The target was a putative glutaredoxin protein: MGIHVLVRTTPPCGYCVKTKALLDMKGLAYTTEDHETPERVEAFKNAGHRSFPRVFIDDELIGGFDELQAHLQDKSSGDDDF

The starting antibody Fv, numbered sequentially along each chain, was: VH: QVQLQESGPGLVKPSETLSLTCTVSGFSISRNSSHWVRQAPGKGLEWLGVITYTGKTYYNTPFTSRLTISVDTSKNQFSLKLSSVTAADTAVYYCAREGVYFLSHWGQGTLVTVSS VL: EIVLTQSPDFQSVTPKEKVTITCRASQSVSKYLHWYQQKPDQSPKLLIKHATTLESGIPSRFSGSGSGTDFTLTINSLEAEDAATYYCQQSASGRWTFGQGTKLEIK

A model of the two together, with the target as the first chain:
């Protein structure tokens, strides 16, 4: 039940800000990892990541902001419309 | 629940190619990067390489000319081929799932013996 | 290549006592240092991730500390089932490496 977000603040990352805001609004606990140094950006690329943010739930990649938003909407819905 | 299982021949002749497959369940191989690690009998762990969830490969330096890691997403499997093997390649081979920059889950391991 | 050097290579320990294992990196790995336990004839199991974070399901007698180049795995009140080989591993670079291992045996 752990949410972990790979983020970058330098340069500014709009979707990283939106992702943190979404999690805060839902009252969900999470941790972040900032990728500010060339070494960390290289490690990010070597892990196959191509964009910020990267959101993990229980160590499984969900995707970026849009994927997180869809993931949380599906869980909160609970109903299927016909 | 997350599970990984290695499969392949336990005996390989010198100069031939060692070929292993890892079958995963409980997650999609397209969501996490996949690693191979080996351990020679009585020795420590040696990282071999990774295929990322985006298909990029990275091999440990001693293996760059001999190692190929590949993925078959339709079967939820990834594979290892190590060419031109010698007795020094005798080891237990593990597949493992990367979490966030660490190896979260490991297979049971399979012993491969390189012998005439 | 980042070399990880563990100390000691081997330790015979008494149940209920505190055990400390160190891992020293040849250059900074920041917090990207992880600890694994390997019991005889078993695959490794993750204990500690990102230097200090206990993996879910791991007993609280295990803890990790350190940052940069000097790291410690601590077992408070050792139990018999903790007899195993322990490995540190870094993921700070694109080439991952393991320490040589520390074998713990029960007296």
């Amino acid at each position: 039940m752990g949410i972990h977000v790979l983020v970058r603040t330098t340069p500014p990352c709009g979707y990283c800000v939106k992702t943190k805001a979404l999690l805060d609004m839902k009252g969900l606990a999470y941790t972040t990892e900032d990728h500010e140094t060339p070494e960390r950006v290289e490690a990010f690329k070597n892990a196959g990541h191509r964009s910020f943010p990267r959101v993990f739930i229980d160590d499984e990649l969900i995707g970026g902001f849009d994927e997180l938003q869809a993931h949380l909407q599906d869980k909160s819905s609970g109903d299927d419309d016909f | 629940q997350v599970q990984l299982q290695e499969s392949g021949p336990g005996l390989v002749k010198p100069s031939e190619t060692l070929s292993l497959t890892c079958t995963v369940s409980g997650f999609s191989i397209s969501r996490n990067s996949s690693h191979w690690v080996r351990q020679a009998p009585g020795k420590g762990l040696e990282w071999l390489g990774v295929i990322t969830y985006t298909g990029k490969t990275y091999y440990n330096t001693p293996f760059t000319s001999r190692l190929t890691i590949s993925v078959d997403t339709s079967k939820n499997q990834f594979s290892l081929k190590l060419s031109s093997v010698t007795a020094a390649d005798t080891a237990v081979y593990y597949c493992a799932r990367e979490g966030v920059y660490f190896l979260s889950h490991w297979g049971q391991g399979t012993l491969v013996t390189v012998s005439s | 290549e980042i070399v990880l050097t563990q100390s000691p290579d081997f330790q015979s320990v008494t149940p209920k006592e505190k055990v400390t294992i160190t891992c020293r990196a040849s250059q900074s790995v920041s917090k990207y240092l992880h600890w694994y336990q390997q019991k005889p004839d078993q695959s490794p199991k993750l204990l500690i991730k990102h230097a200090t974070t206990l993996e879910s399901g791991i007993p609280s007698r295990f803890s990790g500390s350190g940052s940069g180049t000097d790291f410690t795995l601590t077992i408070n009140s050792l139990e018999a089932e903790d007899a195993a080989t322990y490995y540190c591993q870094q993921s700070a670079s694109g080439r991952w490496t393991f320490g040589q291992g520390t074998k713990l045996e029960i007296k």

All structures were modeled, so every effect on binding is a prediction rather than a measurement.

## Round 1: Heavy 101

The replacement heavy Y101V was predicted to destabilize the complex severely. In the starting template, this CDR-H3 tyrosine lay against target Leu6 and Glu33 and hydrogen-bonded to target His35. Valine probably lacked the reach to do the same, although the variant could not be placed reliably on the target.

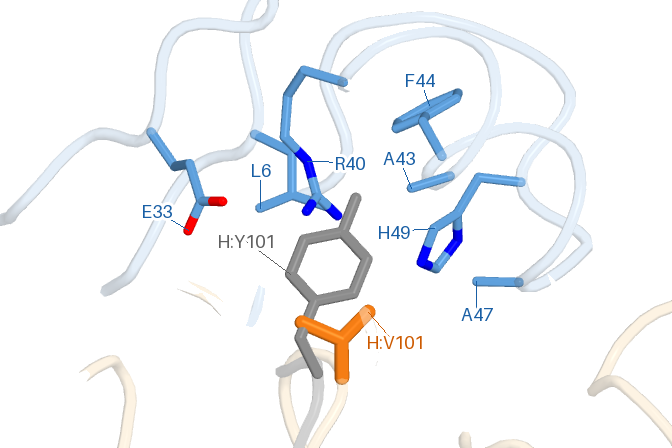
Heavy Y101V is shown with the old side chain gray, the new one orange, and target residues including Leu6 and Glu33 blue. Dashes in these pictures mark polar contacts in a single prediction; a bond that most other predictions lack is treated as absent in the text.

## Round 2: Heavy 31 and 33

With heavy R31M and S33F, predicted binding was greatly reduced. Heavy Arg31 had formed a salt bridge with target Glu60, and heavy Ser33 a hydrogen bond to the backbone of target Ala47. Neither nonpolar side chain could supply those bonds, but the binding geometry was uncertain and the two effects could not be separated.

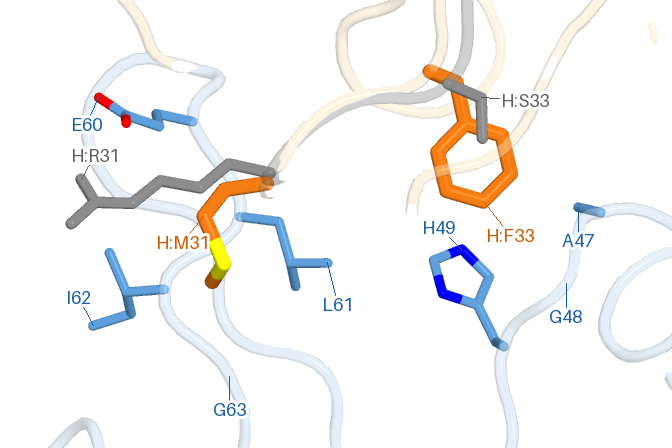
Heavy R31M and S33F are shown with target Ala47, Gly48 and Glu60.

## Round 3: Heavy 101

Heavy Y101F was expected to hurt badly. The ring kept target Leu6 and met Ala47, but lost target Glu33 and the hydrogen bond to His35. Heavy Thr54 also lost its bonds to target Gly48 and Arg50. Since only a hydroxyl was removed, that group seemed to help position the wider interface.

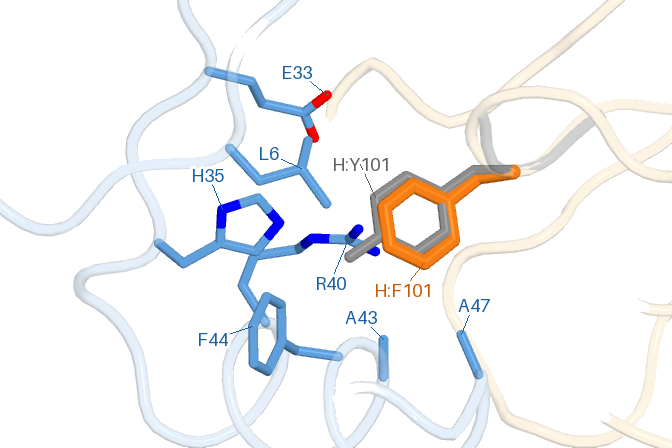
Heavy Y101F is shown with target Leu6, His35 and Ala47.

## Round 4: Heavy 52 and 53

Predicted affinity decreased sharply with heavy T52S and Y53Q. In CDR-H2, serine retained target Ala47 but not Gly48. Glutamine preserved the hydrogen bond to target His49, yet gave up the ring's packing against that residue and target Leu61. The hydrogen bond apparently needed close packing around it.

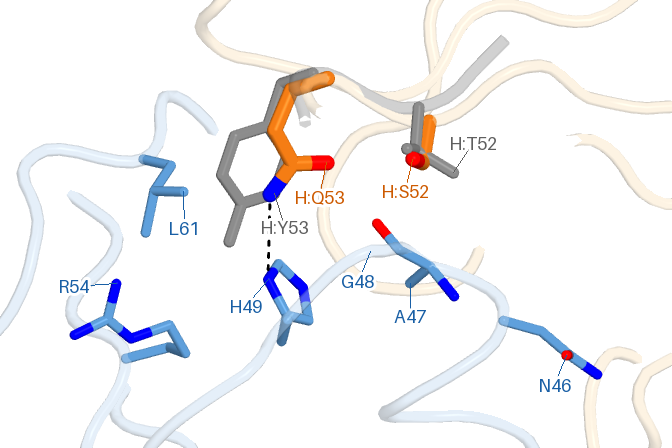
Heavy T52S and Y53Q are shown with target Ala47, Gly48, His49 and Leu61.

## Round 5: Heavy 53 and light 50

Heavy Y53I with light H50F was predicted to be very harmful. Isoleucine touched only target Gly48, abandoning His49 and Leu61, and neighboring heavy Thr54 lost its hydrogen bonds. Light position 50 remained at the margin, making the missing tyrosine the likelier, though unproven, cause.

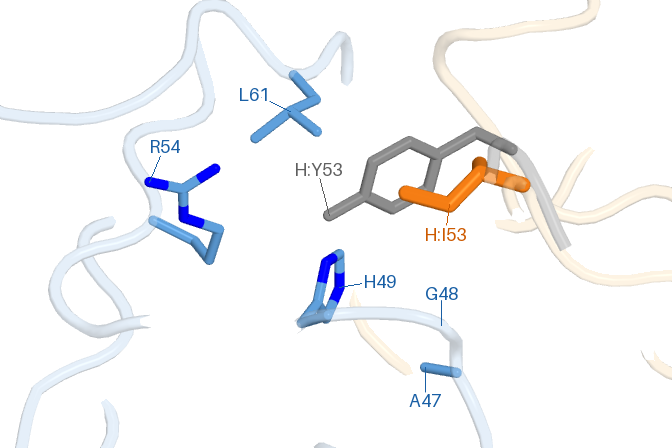
Heavy Y53I is shown with target Gly48, His49 and Leu61.

## Round 6: Heavy 58 and 97

Heavy Y58F and R97H left predicted binding essentially unchanged and were not adopted. Phenylalanine still rested on target Asn46, without the tyrosine's hydrogen bond. Heavy His97 bonded to target Glu60, while heavy Arg31 lost its salt bridge there and heavy Asn32 its bond to the backbone of target Asp59. Gains and losses may have balanced.

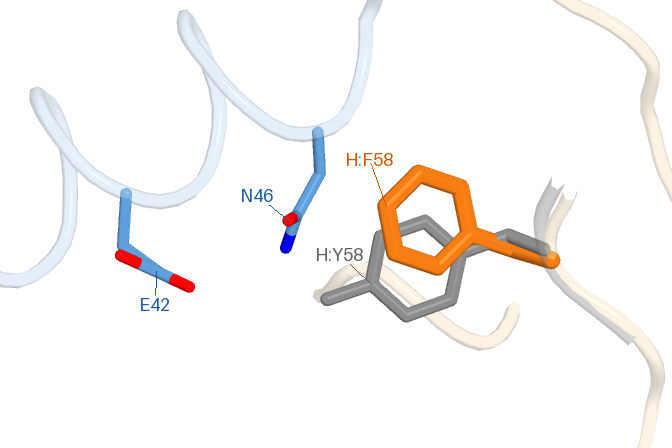
Heavy Y58F is shown with target Glu42 and Asn46.

## Round 7: Heavy 31 and light 32

Together, heavy R31K and light Y32R were predicted to destabilize the complex strongly. The shorter lysine did not hold target Glu60. Light Tyr32 had hydrogen-bonded to target Glu33 and Arg40; arginine paired with the first but brought a positive charge close to the second. Either that repulsion or the lost bridge could have contributed.

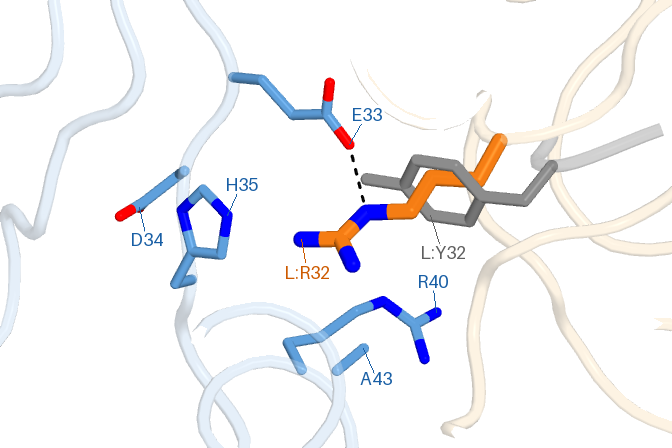
Light Y32R is shown with target Glu33, His35 and Arg40.

## Round 8: Heavy 99

Heavy G99K greatly reduced predicted binding. Where glycine had only grazed the surface, lysine formed a salt bridge with target Asp59. However, heavy Asn32 lost its bond to that residue, and heavy Arg97 replaced heavy Arg31 at target Glu60. Similar losses were tolerated in round 6, so the loop may have needed glycine's small size or flexibility.

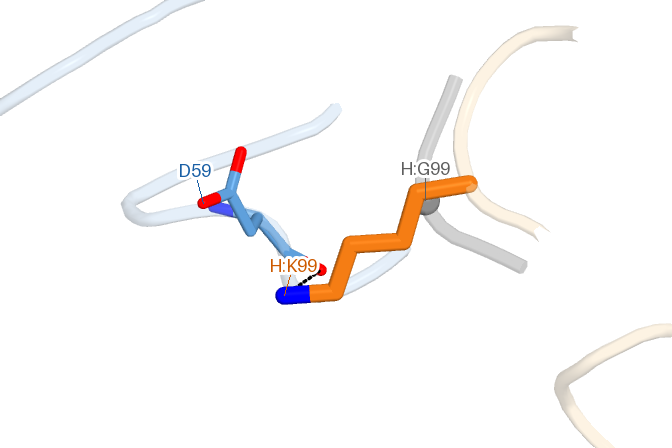
Heavy G99K is shown with target Asp59.

## Round 9: Heavy 102 and light 92

Heavy F102Y and light A92V were predicted to stabilize the complex, and both entered the template. The tyrosine kept its ring against target Asp59 and added a hydrogen bond. Unlike the scarcely engaged alanine, valine contacted target Glu39 and Glu42, and its backbone bonded to target Asn46.

Heavy Tyr101 also gained target Ala43 and Phe44. These additions apparently outweighed losing the bonds from light Tyr32 to target Arg40 and light Lys49 to target Asp59, although neither replacement could be credited alone.

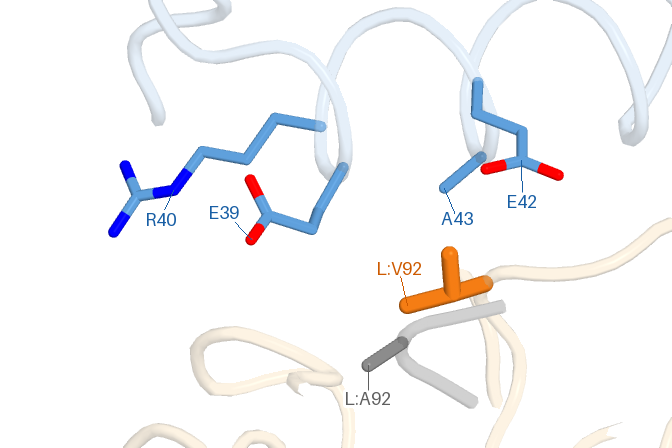
Light A92V is shown with target Glu39, Arg40, Glu42 and Ala43.

## Round 10: Heavy 27

Predicted affinity decreased with heavy F27K. Lysine made a salt bridge to target Glu60, which phenylalanine had hardly reached, while heavy Arg97 slipped off target Asp59. An exposed ion pair often gains little in water, and the ring may have supported CDR-H1.

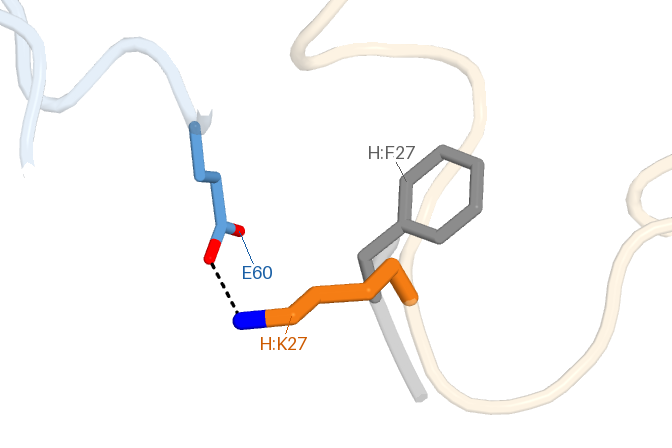
Heavy F27K is shown with target Glu60.

## Round 11: Heavy 27 and light 30

Heavy F27L with light S30Q was expected to hurt. Leucine reached target Glu60, but glutamine dropped the serine's hydrogen bond to target Arg40. Although light Tyr32 and Val92 bonded to that arginine instead, heavy Tyr101 withdrew from target Ala43 and Phe44, possibly the costlier change.

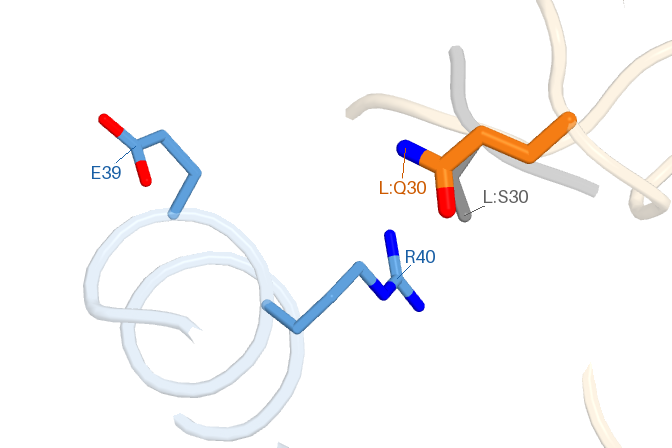
Light S30Q is shown with target Glu39 and Arg40.

## Round 12: Heavy 28 and light 92

Predicted binding was much reduced by heavy S28Y and light V92H. Heavy position 28 stayed peripheral. Histidine lost valine's hold on target Glu39, Glu42 and Asn46, and heavy Tyr101 again left target Ala43 and Phe44, suggesting a poor fit for the ring at light position 92.

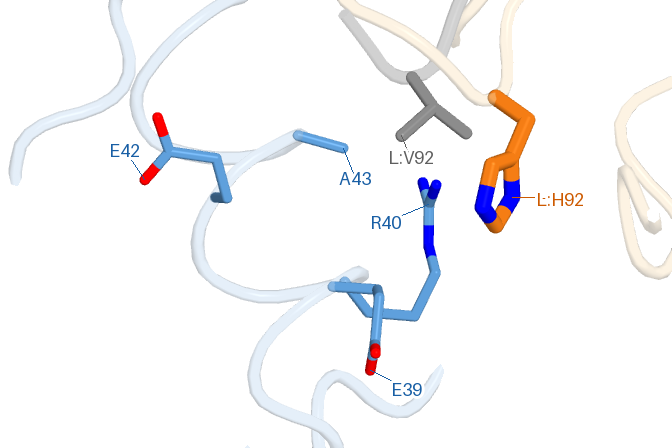
Light V92H is shown with target Glu39, Arg40, Glu42 and Ala43.

## Round 13: Light 30

With light S30D, predicted affinity increased, and the replacement joined the template. The serine's hydrogen bond to target Arg40 became a salt bridge. Light Lys31 also paired with target Glu33, which heavy Tyr101 released. The added attraction seemed to outweigh placing aspartate near the negative charge of target Glu39.

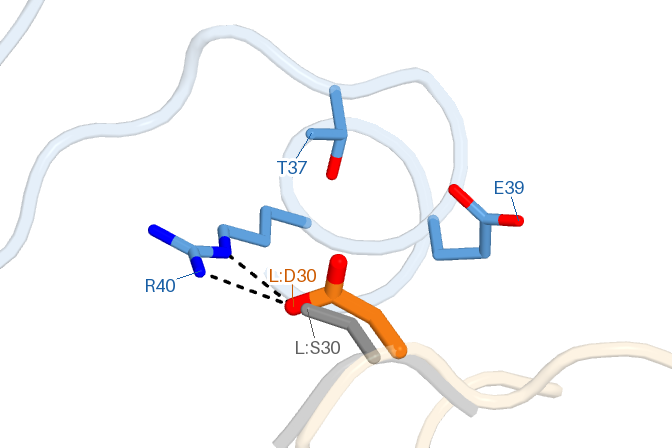
Light S30D is shown with target Thr37, Glu39 and Arg40.

## Round 14: Light 30

Light D30Y was predicted to be highly harmful. Tyrosine still touched target Glu39 and Arg40, but offered the arginine only a neutral hydrogen bond, and light Lys31 lost its packing on target Glu33 and Arg40. A compact, charged side chain apparently suited this site better than a bulky one.

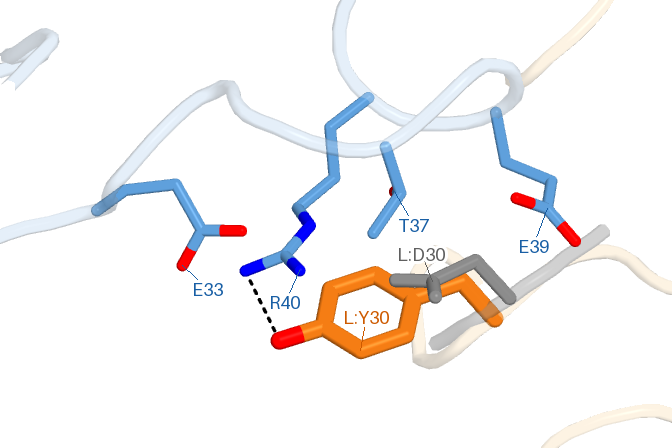
Light D30Y is shown with target Glu33, Glu39 and Arg40.

## Round 15: Light 92

Light V92G was expected to hurt substantially. Glycine lost valine's contacts and merely brushed target Glu42. Packing also loosened between heavy Tyr101 and target Leu6 and His35, and between light Asp30 and target Glu39. This single replacement suggested that valine helped seat both chains.

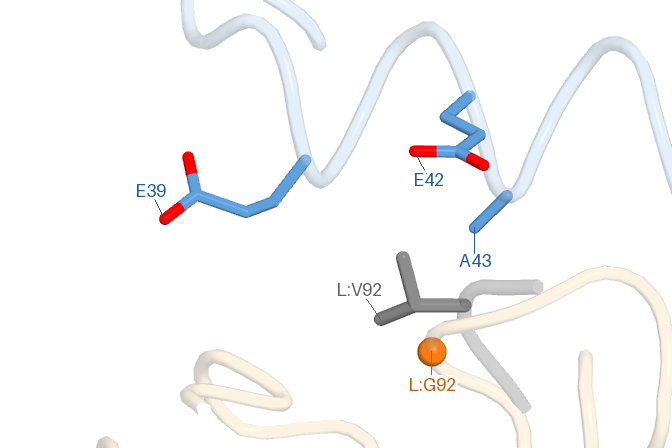
Light V92G is shown with target Glu39, Glu42 and Ala43.

## Round 16: Heavy 97

Heavy R97N was predicted to be harmless but no better, so the template stood. Arginine had bonded to the backbone of target Asp58 and leaned on Asp59; asparagine made no lasting contact. New contacts from heavy Phe27 to target Glu60 and heavy Asn32 to target Leu61 may have compensated.

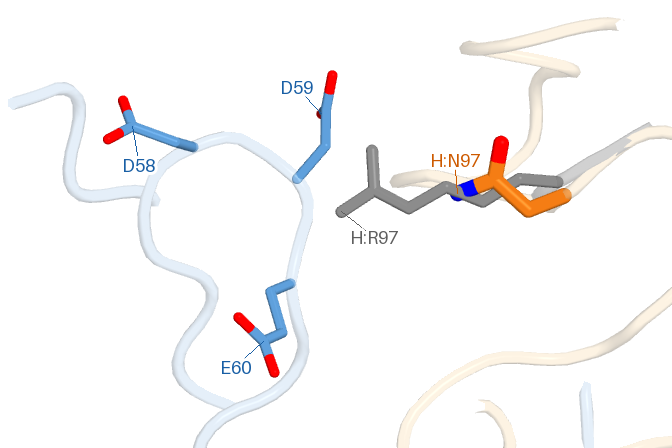
Heavy R97N is shown with target Asp58, Asp59 and Glu60.

## Round 17: Heavy 27 and light 92

Predicted affinity decreased steeply with heavy F27P and light V92K. Lysine formed a salt bridge with target Glu39 and engaged Arg40, but gave up target Glu42 and Asn46, while light Asp30 packed less against that arginine. Proline hardly met the target, though it may have distorted CDR-H1. The contacts did not identify a single cause.

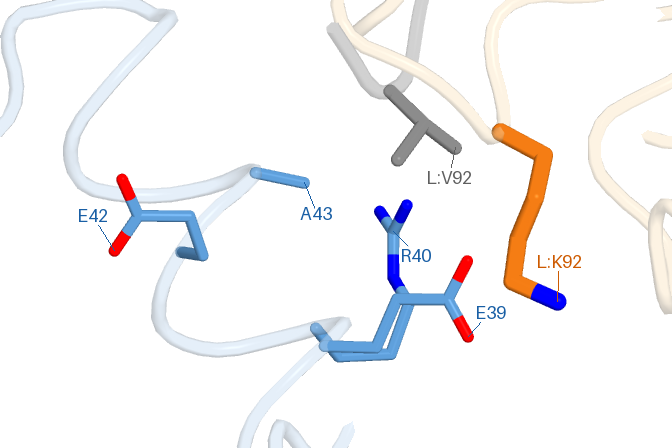
Light V92K is shown with target Glu39, Arg40 and Glu42.

## The resulting design

The best design carried heavy F102Y, light A92V and light S30D, and its predicted binding was greatly improved over the start: VH: QVQLQESGPGLVKPSETLSLTCTVSGFSISRNSSHWVRQAPGKGLEWLGVITYTGKTYYNTPFTSRLTISVDTSKNQFSLKLSSVTAADTAVYYCAREGVYYLSHWGQGTLVTVSS VL: EIVLTQSPDFQSVTPKEKVTITCRASQSVDKYLHWYQQKPDQSPKLLIKHATTLESGIPSRFSGSGSGTDFTLTINSLEAEDAATYYCQQSVSGRWTFGQGTKLEIK

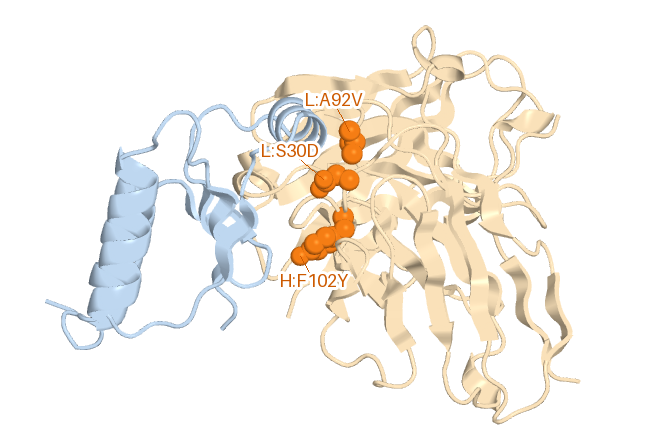
The final complex is shown with the target pale blue, the binder pale orange and the replaced side chains as orange spheres.

On the heavy chain, the predictions favored tyrosines that both packed and hydrogen-bonded: Tyr101 among target Leu6, His35, Ala43 and Phe44, and, on evidence from paired replacements only, Tyr53 at target His49 and Tyr102 at target Asp59. Heavy Thr52 and Thr54 held the target stretch from Ala47 to Arg50, heavy Arg31 paired with target Glu60, and the untested heavy Val100 covered target His4 and Phe56. Heavy position 97 and the hydroxyl of heavy Tyr58 appeared more forgiving.

On the light chain, they favored a short acid at position 30 facing target Arg40 and a compact hydrophobic valine at 92 against the target helix, with light Lys31 and Tyr32 engaging target Glu33.

They disfavored trimming heavy Tyr101, placing bulky residues at light 30 or 92, and removing the side chain at light 92. They also disfavored adding lysines simply to meet the target's acidic residues: at heavy 27, heavy 99 and light 92, a salt bridge formed, yet each design had lower predicted affinity.